# Substitutions in a nanobody against valine--tRNA ligase

The target was valine--tRNA ligase from rosids, possibly a single domain of it.

Target sequence: MVDVSAEVQRLSKRLSKMQKEYDGFIAQLSSPNFVEKAPEDVVRGVREKAAEAEEKITLTKNRLEFLKSNVLVSK

Starting nanobody (VHH), numbered sequentially: QVQLQESGGGLVQAGGSLRLSCAASGGTSSLNNMGWFRQAPGKEREFVAASSRILDSTYYADSVRGRFTISRDNAKNTVYLEMNSLKPEDTAVYYCAANIGTLARFVDPEGADFWGQGTQVTVSS

A model of the two together, with the target as the first chain:
């Protein structure tokens, strides 16, 4: 049996790190000065990284919810 | 199919407050991000605030952080923008917007899938 508590703690730490990085990308993308003045390929790169990070955050949140919910429900 | 309907705009003195509302109807179960953009005369439409359902978080442009608060009632498919400490530079047409994709795309006007008609906010000195 997988140690659900240890897995939840590990995923929560990973999630926190991903969210911190993600907030930086969003700050750049929501700034008109960055979006309008930076080279197009730099802006595109940040958009791609932000989208990837958001998808990873979503998957990690879904995994955490599954682990917490199924432990409580599956009894 | 998704329709966004704004309300609450108007004329207010500097330092005042306004509350904008945006109700979504039609096909709304897939909407992830809802929020607000604004466009002042002669300027590009710019991001103001967003509420992300999937991220369960709110995001603000630096120019409004601390003065504006976005909230979302998912049961009513409605977002609100509480605007406090208004300044003349907040004068703009405010647009409700929504998308089904990522927040990263939403903070760019080209990444919104749906738009409201806009509501005028005028802040007098």

All structures and binding effects were computed, not measured.

## N32I, I54L, L103A

This variant was predicted to bind far worse than the starting baseline. In CDR3, Leu103 had packed against target Tyr22 and Ile26, while Ile54 (CDR2) met target Thr58 and Asn32 (CDR1) grazed target Glu54. Alanine probably left hydrophobic surface uncovered, but no reliable pose emerged to show this.

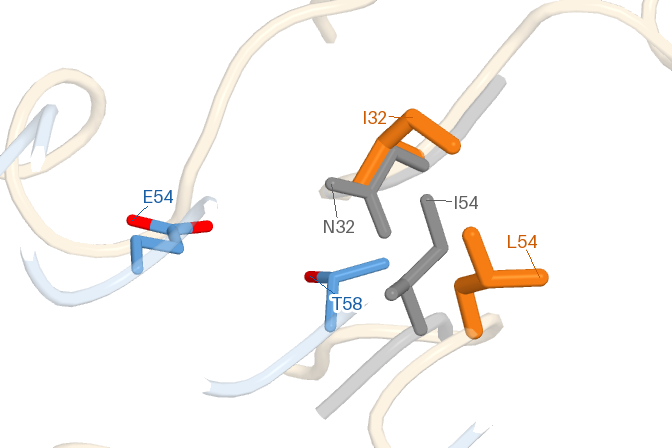
I54L and N32I overlaid on the baseline pose near target Glu54 and Thr58, with old side chains gray, new ones orange and target residues blue. Throughout, dashed lines are the polar contacts of just the one model drawn; a bond that most other predictions lack is treated as absent in the text.

## L55R, L103R, A104L

Together these were predicted to be deleterious, and the variant could not be placed with confidence. Leu55 (CDR2) had rested against target Tyr22, Glu54 and Ile57, and Ala104 (CDR3) against target Ala50. Replacing both leucines around target Tyr22 with charged arginines may have spoiled a largely nonpolar contact.

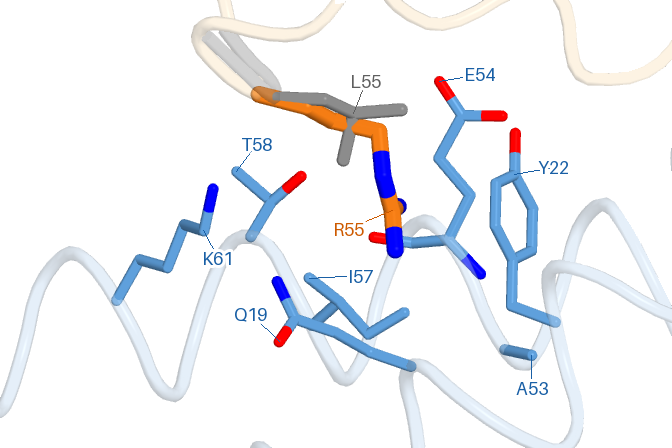
L55R overlaid on the baseline pose near target Tyr22, Glu54, Ile57 and Lys61.

## D56N, L103F

Predicted binding was much worse. Asp56 (CDR2) had only brushed target Lys61, and asparagine removed its charge. A rigid ring might not fit where binder Leu103 met target Tyr22, though the uncertain pose left the cause open.

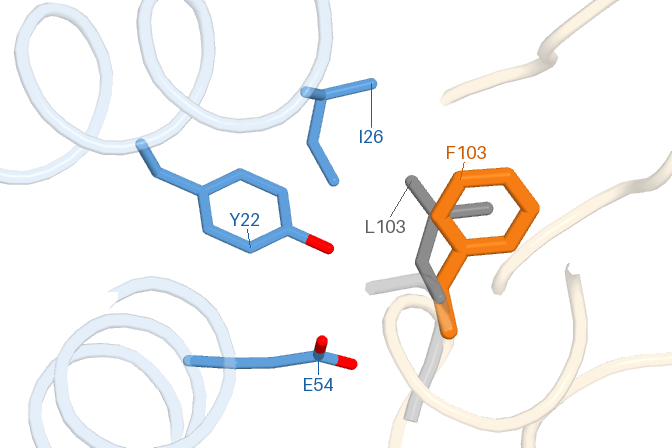
L103F with target Tyr22, Ile26 and Glu54.

## T102K

This CDR3 substitution was predicted to be strongly beneficial and entered the baseline. Thr102 had packed against target Glu54, whereas Lys102 also reached target Ala51. The longer chain presumably covered more of the helix, and its positive charge may have suited the nearby glutamate, although no salt bridge was seen.

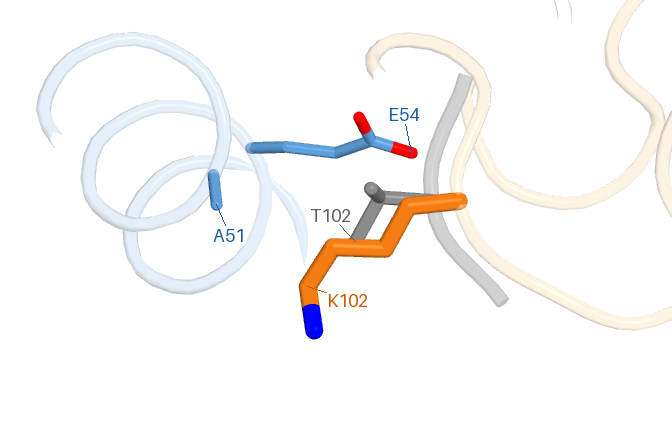
T102K with target Ala51 and Glu54.

## I54L, L103W, D108N

Against the new baseline, this variant was predicted to bind far worse, with no dependable pose. Asparagine removed the charge behind the salt bridge from Asp108 (CDR3) to target Arg47, and tryptophan may have crowded target Tyr22. Neither effect was separable from the conservative change at binder position 54.

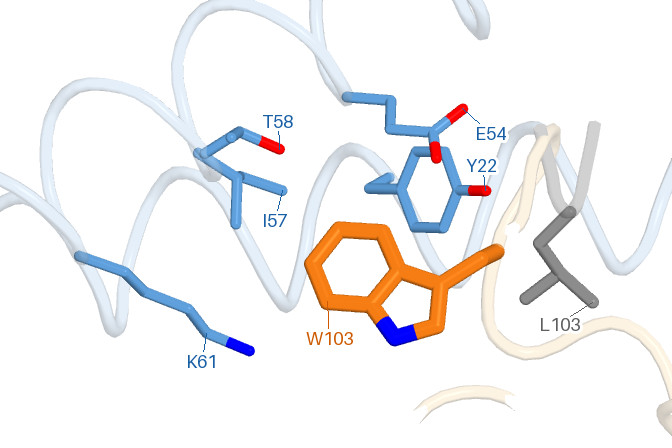
L103W with target Tyr22, Glu54 and Ile57.

## I54Y, V107L, D108L

The combination was predicted to be strongly deleterious. Binder Tyr54 still met target Thr58, but CDR3 position 107 shifted from target Leu29 and Ser30 to Ile26 and Leu29. Binder Leu108 merely lay against target Arg47, without the salt bridge. Binder Phe47, Leu55 and Leu103 also lost packing with target Ser30, Ile57 and Tyr22, respectively, suggesting that the added bulk unsettled the whole interface.

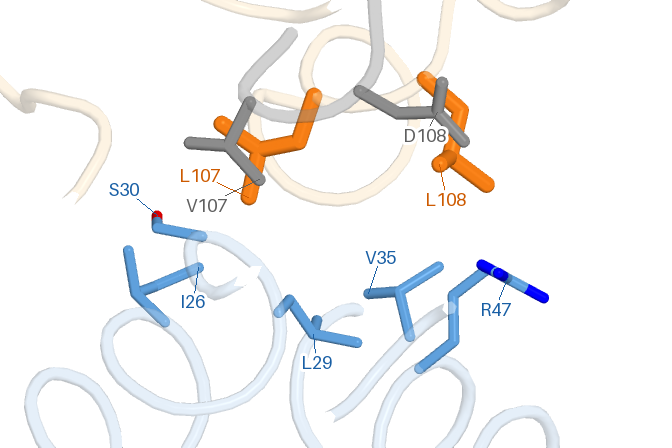
V107L and D108L with target Ile26, Leu29, Ser30 and Arg47.

## Y59I, V107A

Much worse binding was predicted for this pair, and its pose was unresolved. Tyr59 (CDR2) had covered target Tyr22 and Ile26, and binder Val107 had covered target Leu29 and Ser30. Shrinking both probably removed support along one helical face.

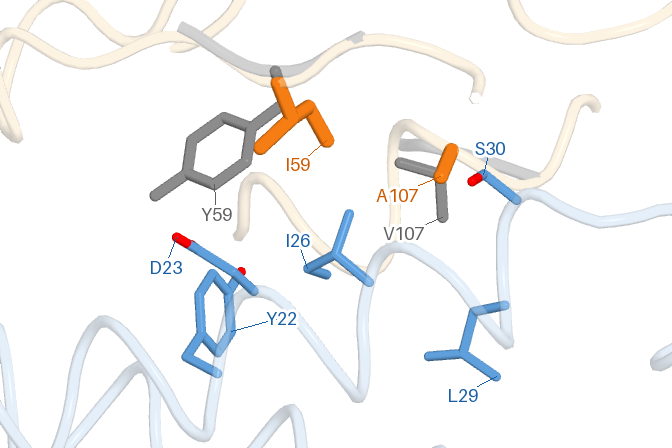
Y59I and V107A overlaid on the baseline pose near target Tyr22, Ile26, Leu29 and Ser30.

## L55G

On its own, L55G was predicted to be highly deleterious, leaving no credible pose. Binder Leu55 had packed against target Tyr22, Glu54 and Ile57 while its backbone hydrogen-bonded to target Lys61. Glycine offers no side chain for packing and makes loops more flexible, so the leucine likely served as an anchor.

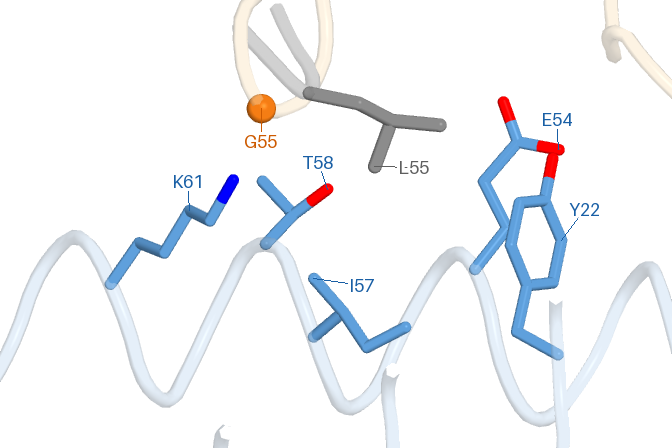
L55G with target Tyr22, Glu54, Ile57 and Lys61.

## L55V, L103Y, V107I

This variant was predicted to bind far worse and had no settled placement. It shortened one leucine beside target Tyr22, made the other aromatic, and enlarged the side chain facing target Leu29 and Ser30. Broadly hydrophobic character was apparently insufficient without matching shape.

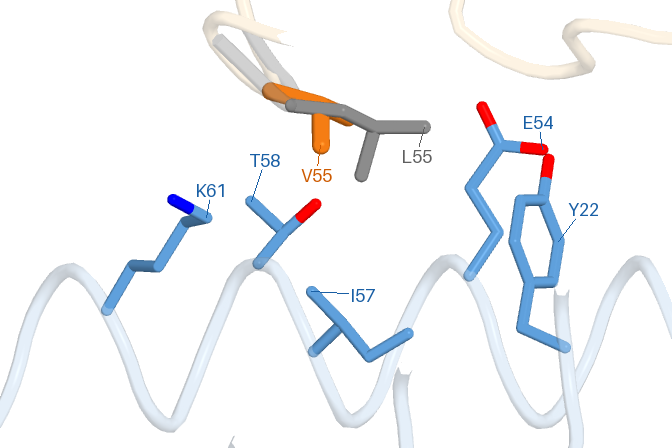
L55V overlaid on the baseline pose near target Tyr22, Glu54 and Ile57.

## Y59M, L103W, R105Q

These substitutions were predicted to be strongly deleterious. Binder Tyr59 and Leu103 had both contacted target Tyr22, whereas Arg105 (CDR3) had no consistent partner. Disturbed packing around that target ring was plausible, but the new pose was too uncertain to interpret.

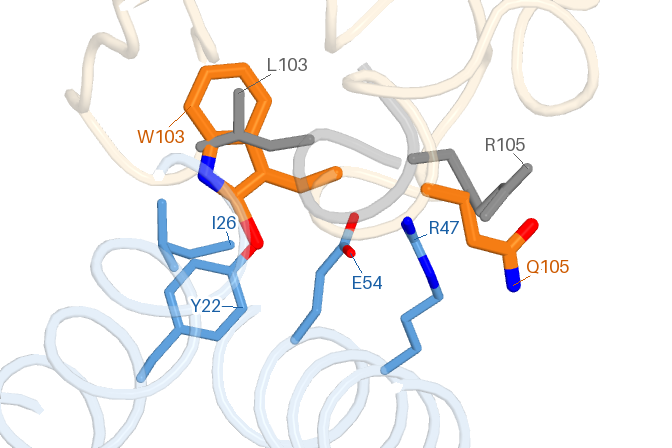
L103W and R105Q with target Tyr22, Ile26, Arg47 and Glu54.

## D56Q, L103Y, A104V

The prediction was for much worse binding, without a reliable pose. Binder Leu103 and Ala104 had each made a backbone hydrogen bond to target Glu54. An aromatic ring next to a β-branched valine may have displaced that backbone, while glutamine removed a negative charge near target Lys61.

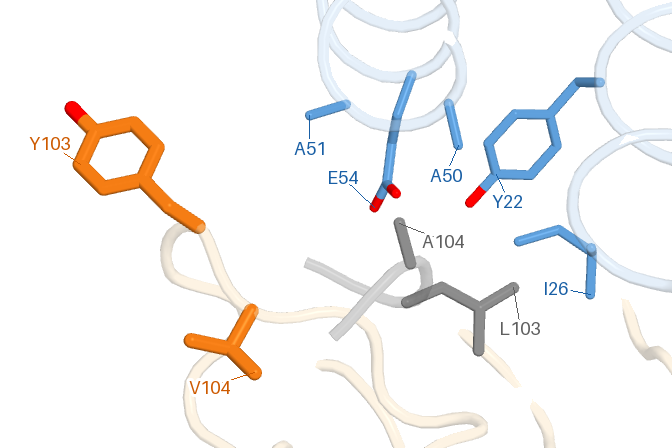
L103Y and A104V overlaid on the baseline pose near target Tyr22, Ala50 and Glu54.

## K102R

The arginine variant was predicted to bind worse. Binder Arg102 kept lysine's contacts with target Ala51 and Glu54, but binder Ala104 lost its packing against target Ala50. Positive charge alone thus seemed insufficient, and the broader guanidinium group may have nudged the loop.

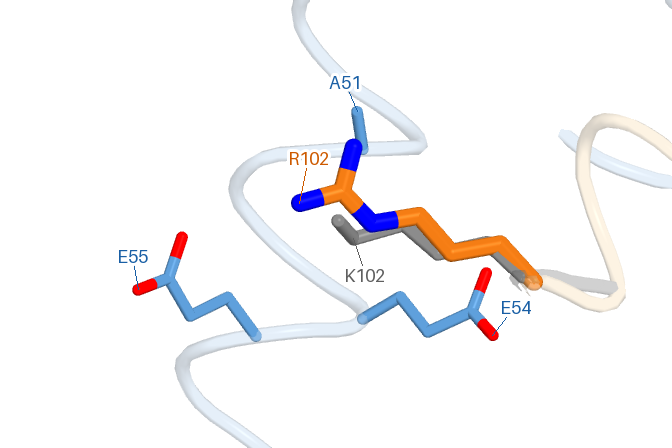
K102R with target Ala51, Glu54 and Glu55.

## D56Y, K102H, A104N

This set was predicted to be highly deleterious and yielded no trustworthy pose. Histidine probably lacked lysine's reach toward target Ala51, and asparagine put a polar group where alanine had met target Ala50. Tyrosine's added bulk near target Lys61 could also have contributed.

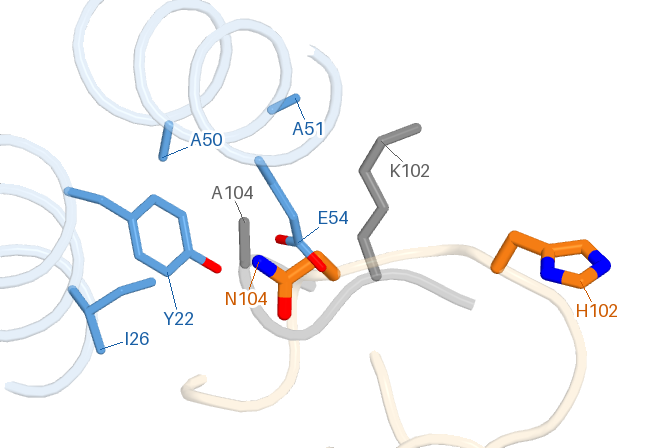
K102H and A104N overlaid on the baseline pose near target Ala50, Ala51 and Glu54.

## I54S, S57D, D108Q

This variant was predicted to bind better, and all three substitutions joined T102K in the baseline. Binder Ser54 only skimmed target Thr58, where isoleucine had packed. Ser57 (CDR2) had lacked a stable partner, whereas Asp57 lightly touched target Gln19 and Lys61, perhaps attracted by the lysine's charge. Binder Gln108 replaced the salt bridge to target Arg47 with a hydrogen bond. No single substitution could be credited, but both the isoleucine packing and the salt bridge appeared dispensable here.

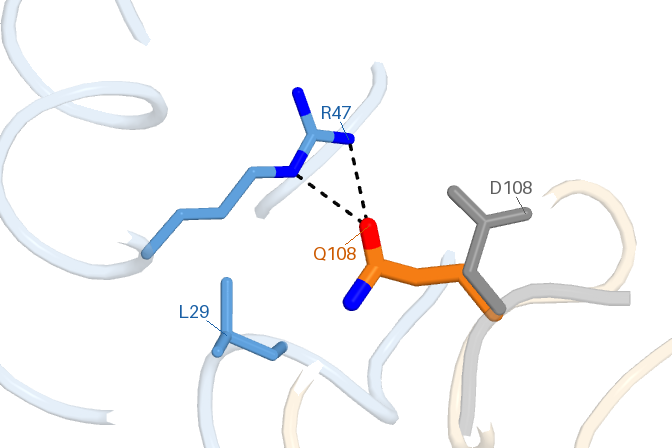
D108Q with target Leu29 and Arg47.

## S54W, Y59Q

Far worse binding was predicted, with the complex poorly defined. Tryptophan may have been too large beside target Thr58, and glutamine removed the ring that binder Tyr59 had laid against target Tyr22.

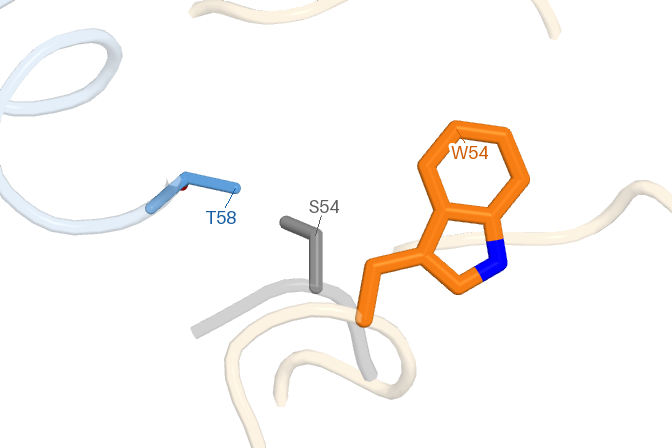
S54W overlaid on the baseline pose near target Thr58.

## D56R, A104F

The pair was predicted to be beneficial and was carried forward. Where binder Asp56 had just grazed target Lys61, Arg56 formed a hydrogen bond to target Asn62 and a salt bridge with Glu65. Binder Phe104 kept the backbone bond to target Glu54 and extended its packing from target Ala50 to Ala51, which binder Lys102 gave up. The two small alanines plausibly offered a flat bed for the ring, although either substitution could have driven the gain.

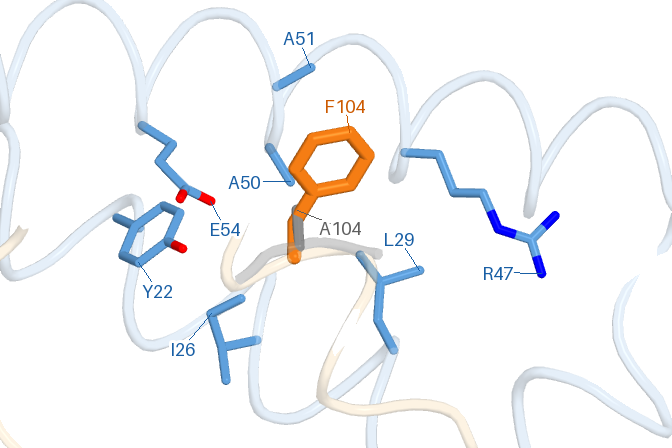
A104F with target Ile26, Ala50, Ala51 and Glu54.

## L55D, F104Y

This variant was predicted to bind much worse. Binder Asp55 retained the backbone bond to target Lys61 but lost the packing against Tyr22, Glu54 and Ile57, while binder Tyr104 kept phenylalanine's contacts. That pointed to the short, charged aspartate beside target Glu54, without excluding a cost from the new hydroxyl.

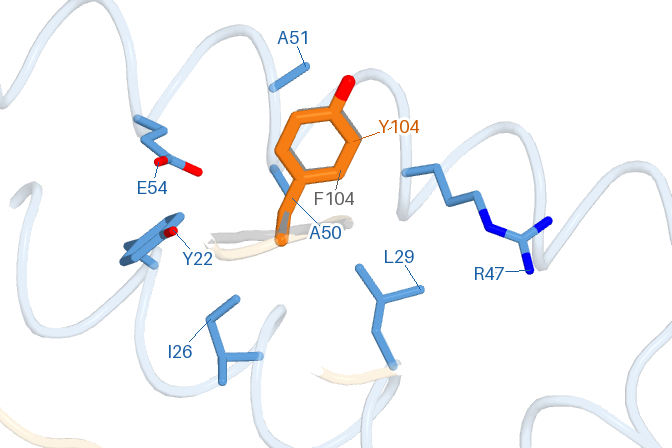
F104Y with target Ile26, Ala50, Ala51 and Glu54.

## D57W, F104I

These two were predicted to be strongly deleterious. In this baseline, binder Asp57 formed a salt bridge with target Lys61, which tryptophan hardly touched. Binder Ile104 kept the earlier contacts and added target Tyr22, and binder Leu103 gained target Ile26. The extra packing apparently did not offset losing the charge pair, the aromatic ring, or both.

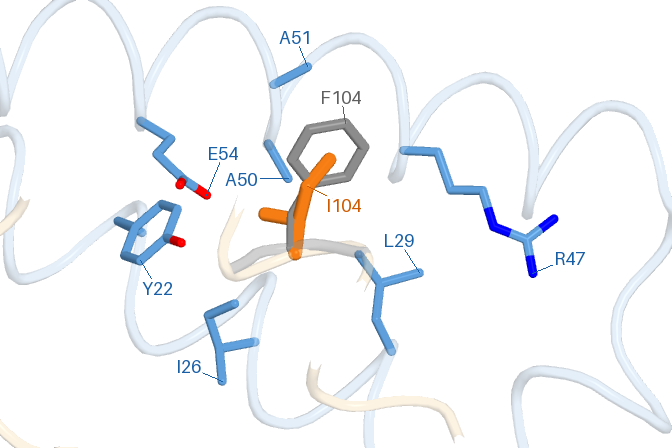
F104I with target Tyr22, Ile26, Ala50 and Ala51.

## Final design and target preferences

The best design carried I54S, D56R, S57D, T102K, A104F and D108Q. It was predicted to bind far better than the start, with a confidently modelled interface.

Final sequence: QVQLQESGGGLVQAGGSLRLSCAASGGTSSLNNMGWFRQAPGKEREFVAASSRSLRDTYYADSVRGRFTISRDNAKNTVYLEMNSLKPEDTAVYYCAANIGKLFRFVQPEGADFWGQGTQVTVSS

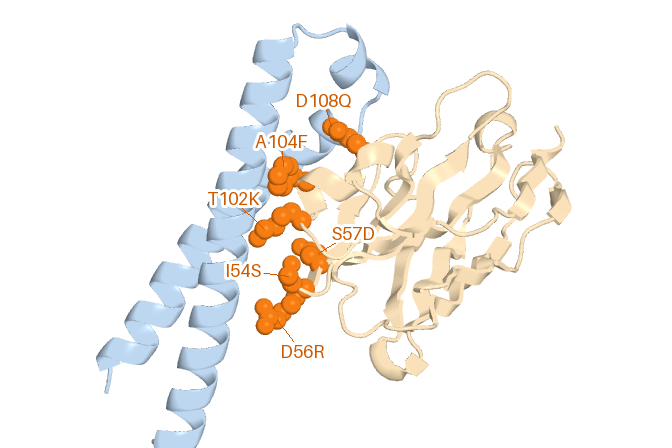
The final complex, with the target pale blue, the binder pale orange and side chains that differ from the start as orange spheres.

The predictions favored a closely fitted hydrophobic core, with binder Leu55, Tyr59 and Leu103 around target Tyr22, and binder Val107 and framework Phe47 by target Ser30. Of these, only Leu55 was tested alone, but every variant that replaced Leu103, Tyr59 or Val107 also fared worse. Nearby, lysine was preferred to threonine or arginine at binder position 102, and the backbones of Leu103 and Phe104 held target Glu54, with Phe104 lying over target Ala50 and Ala51.

Around that core, the favored combinations paired binder Arg56 with target Asn62 and Glu65, binder Asp57 with target Lys61, and binder Gln108 with target Arg47, alongside a small serine at binder position 54. The predictions argued against shrinking or charging Leu55 and, on the weaker evidence of combined substitutions, against aromatics at binder positions 54 and 103 or giving up the acid at 57.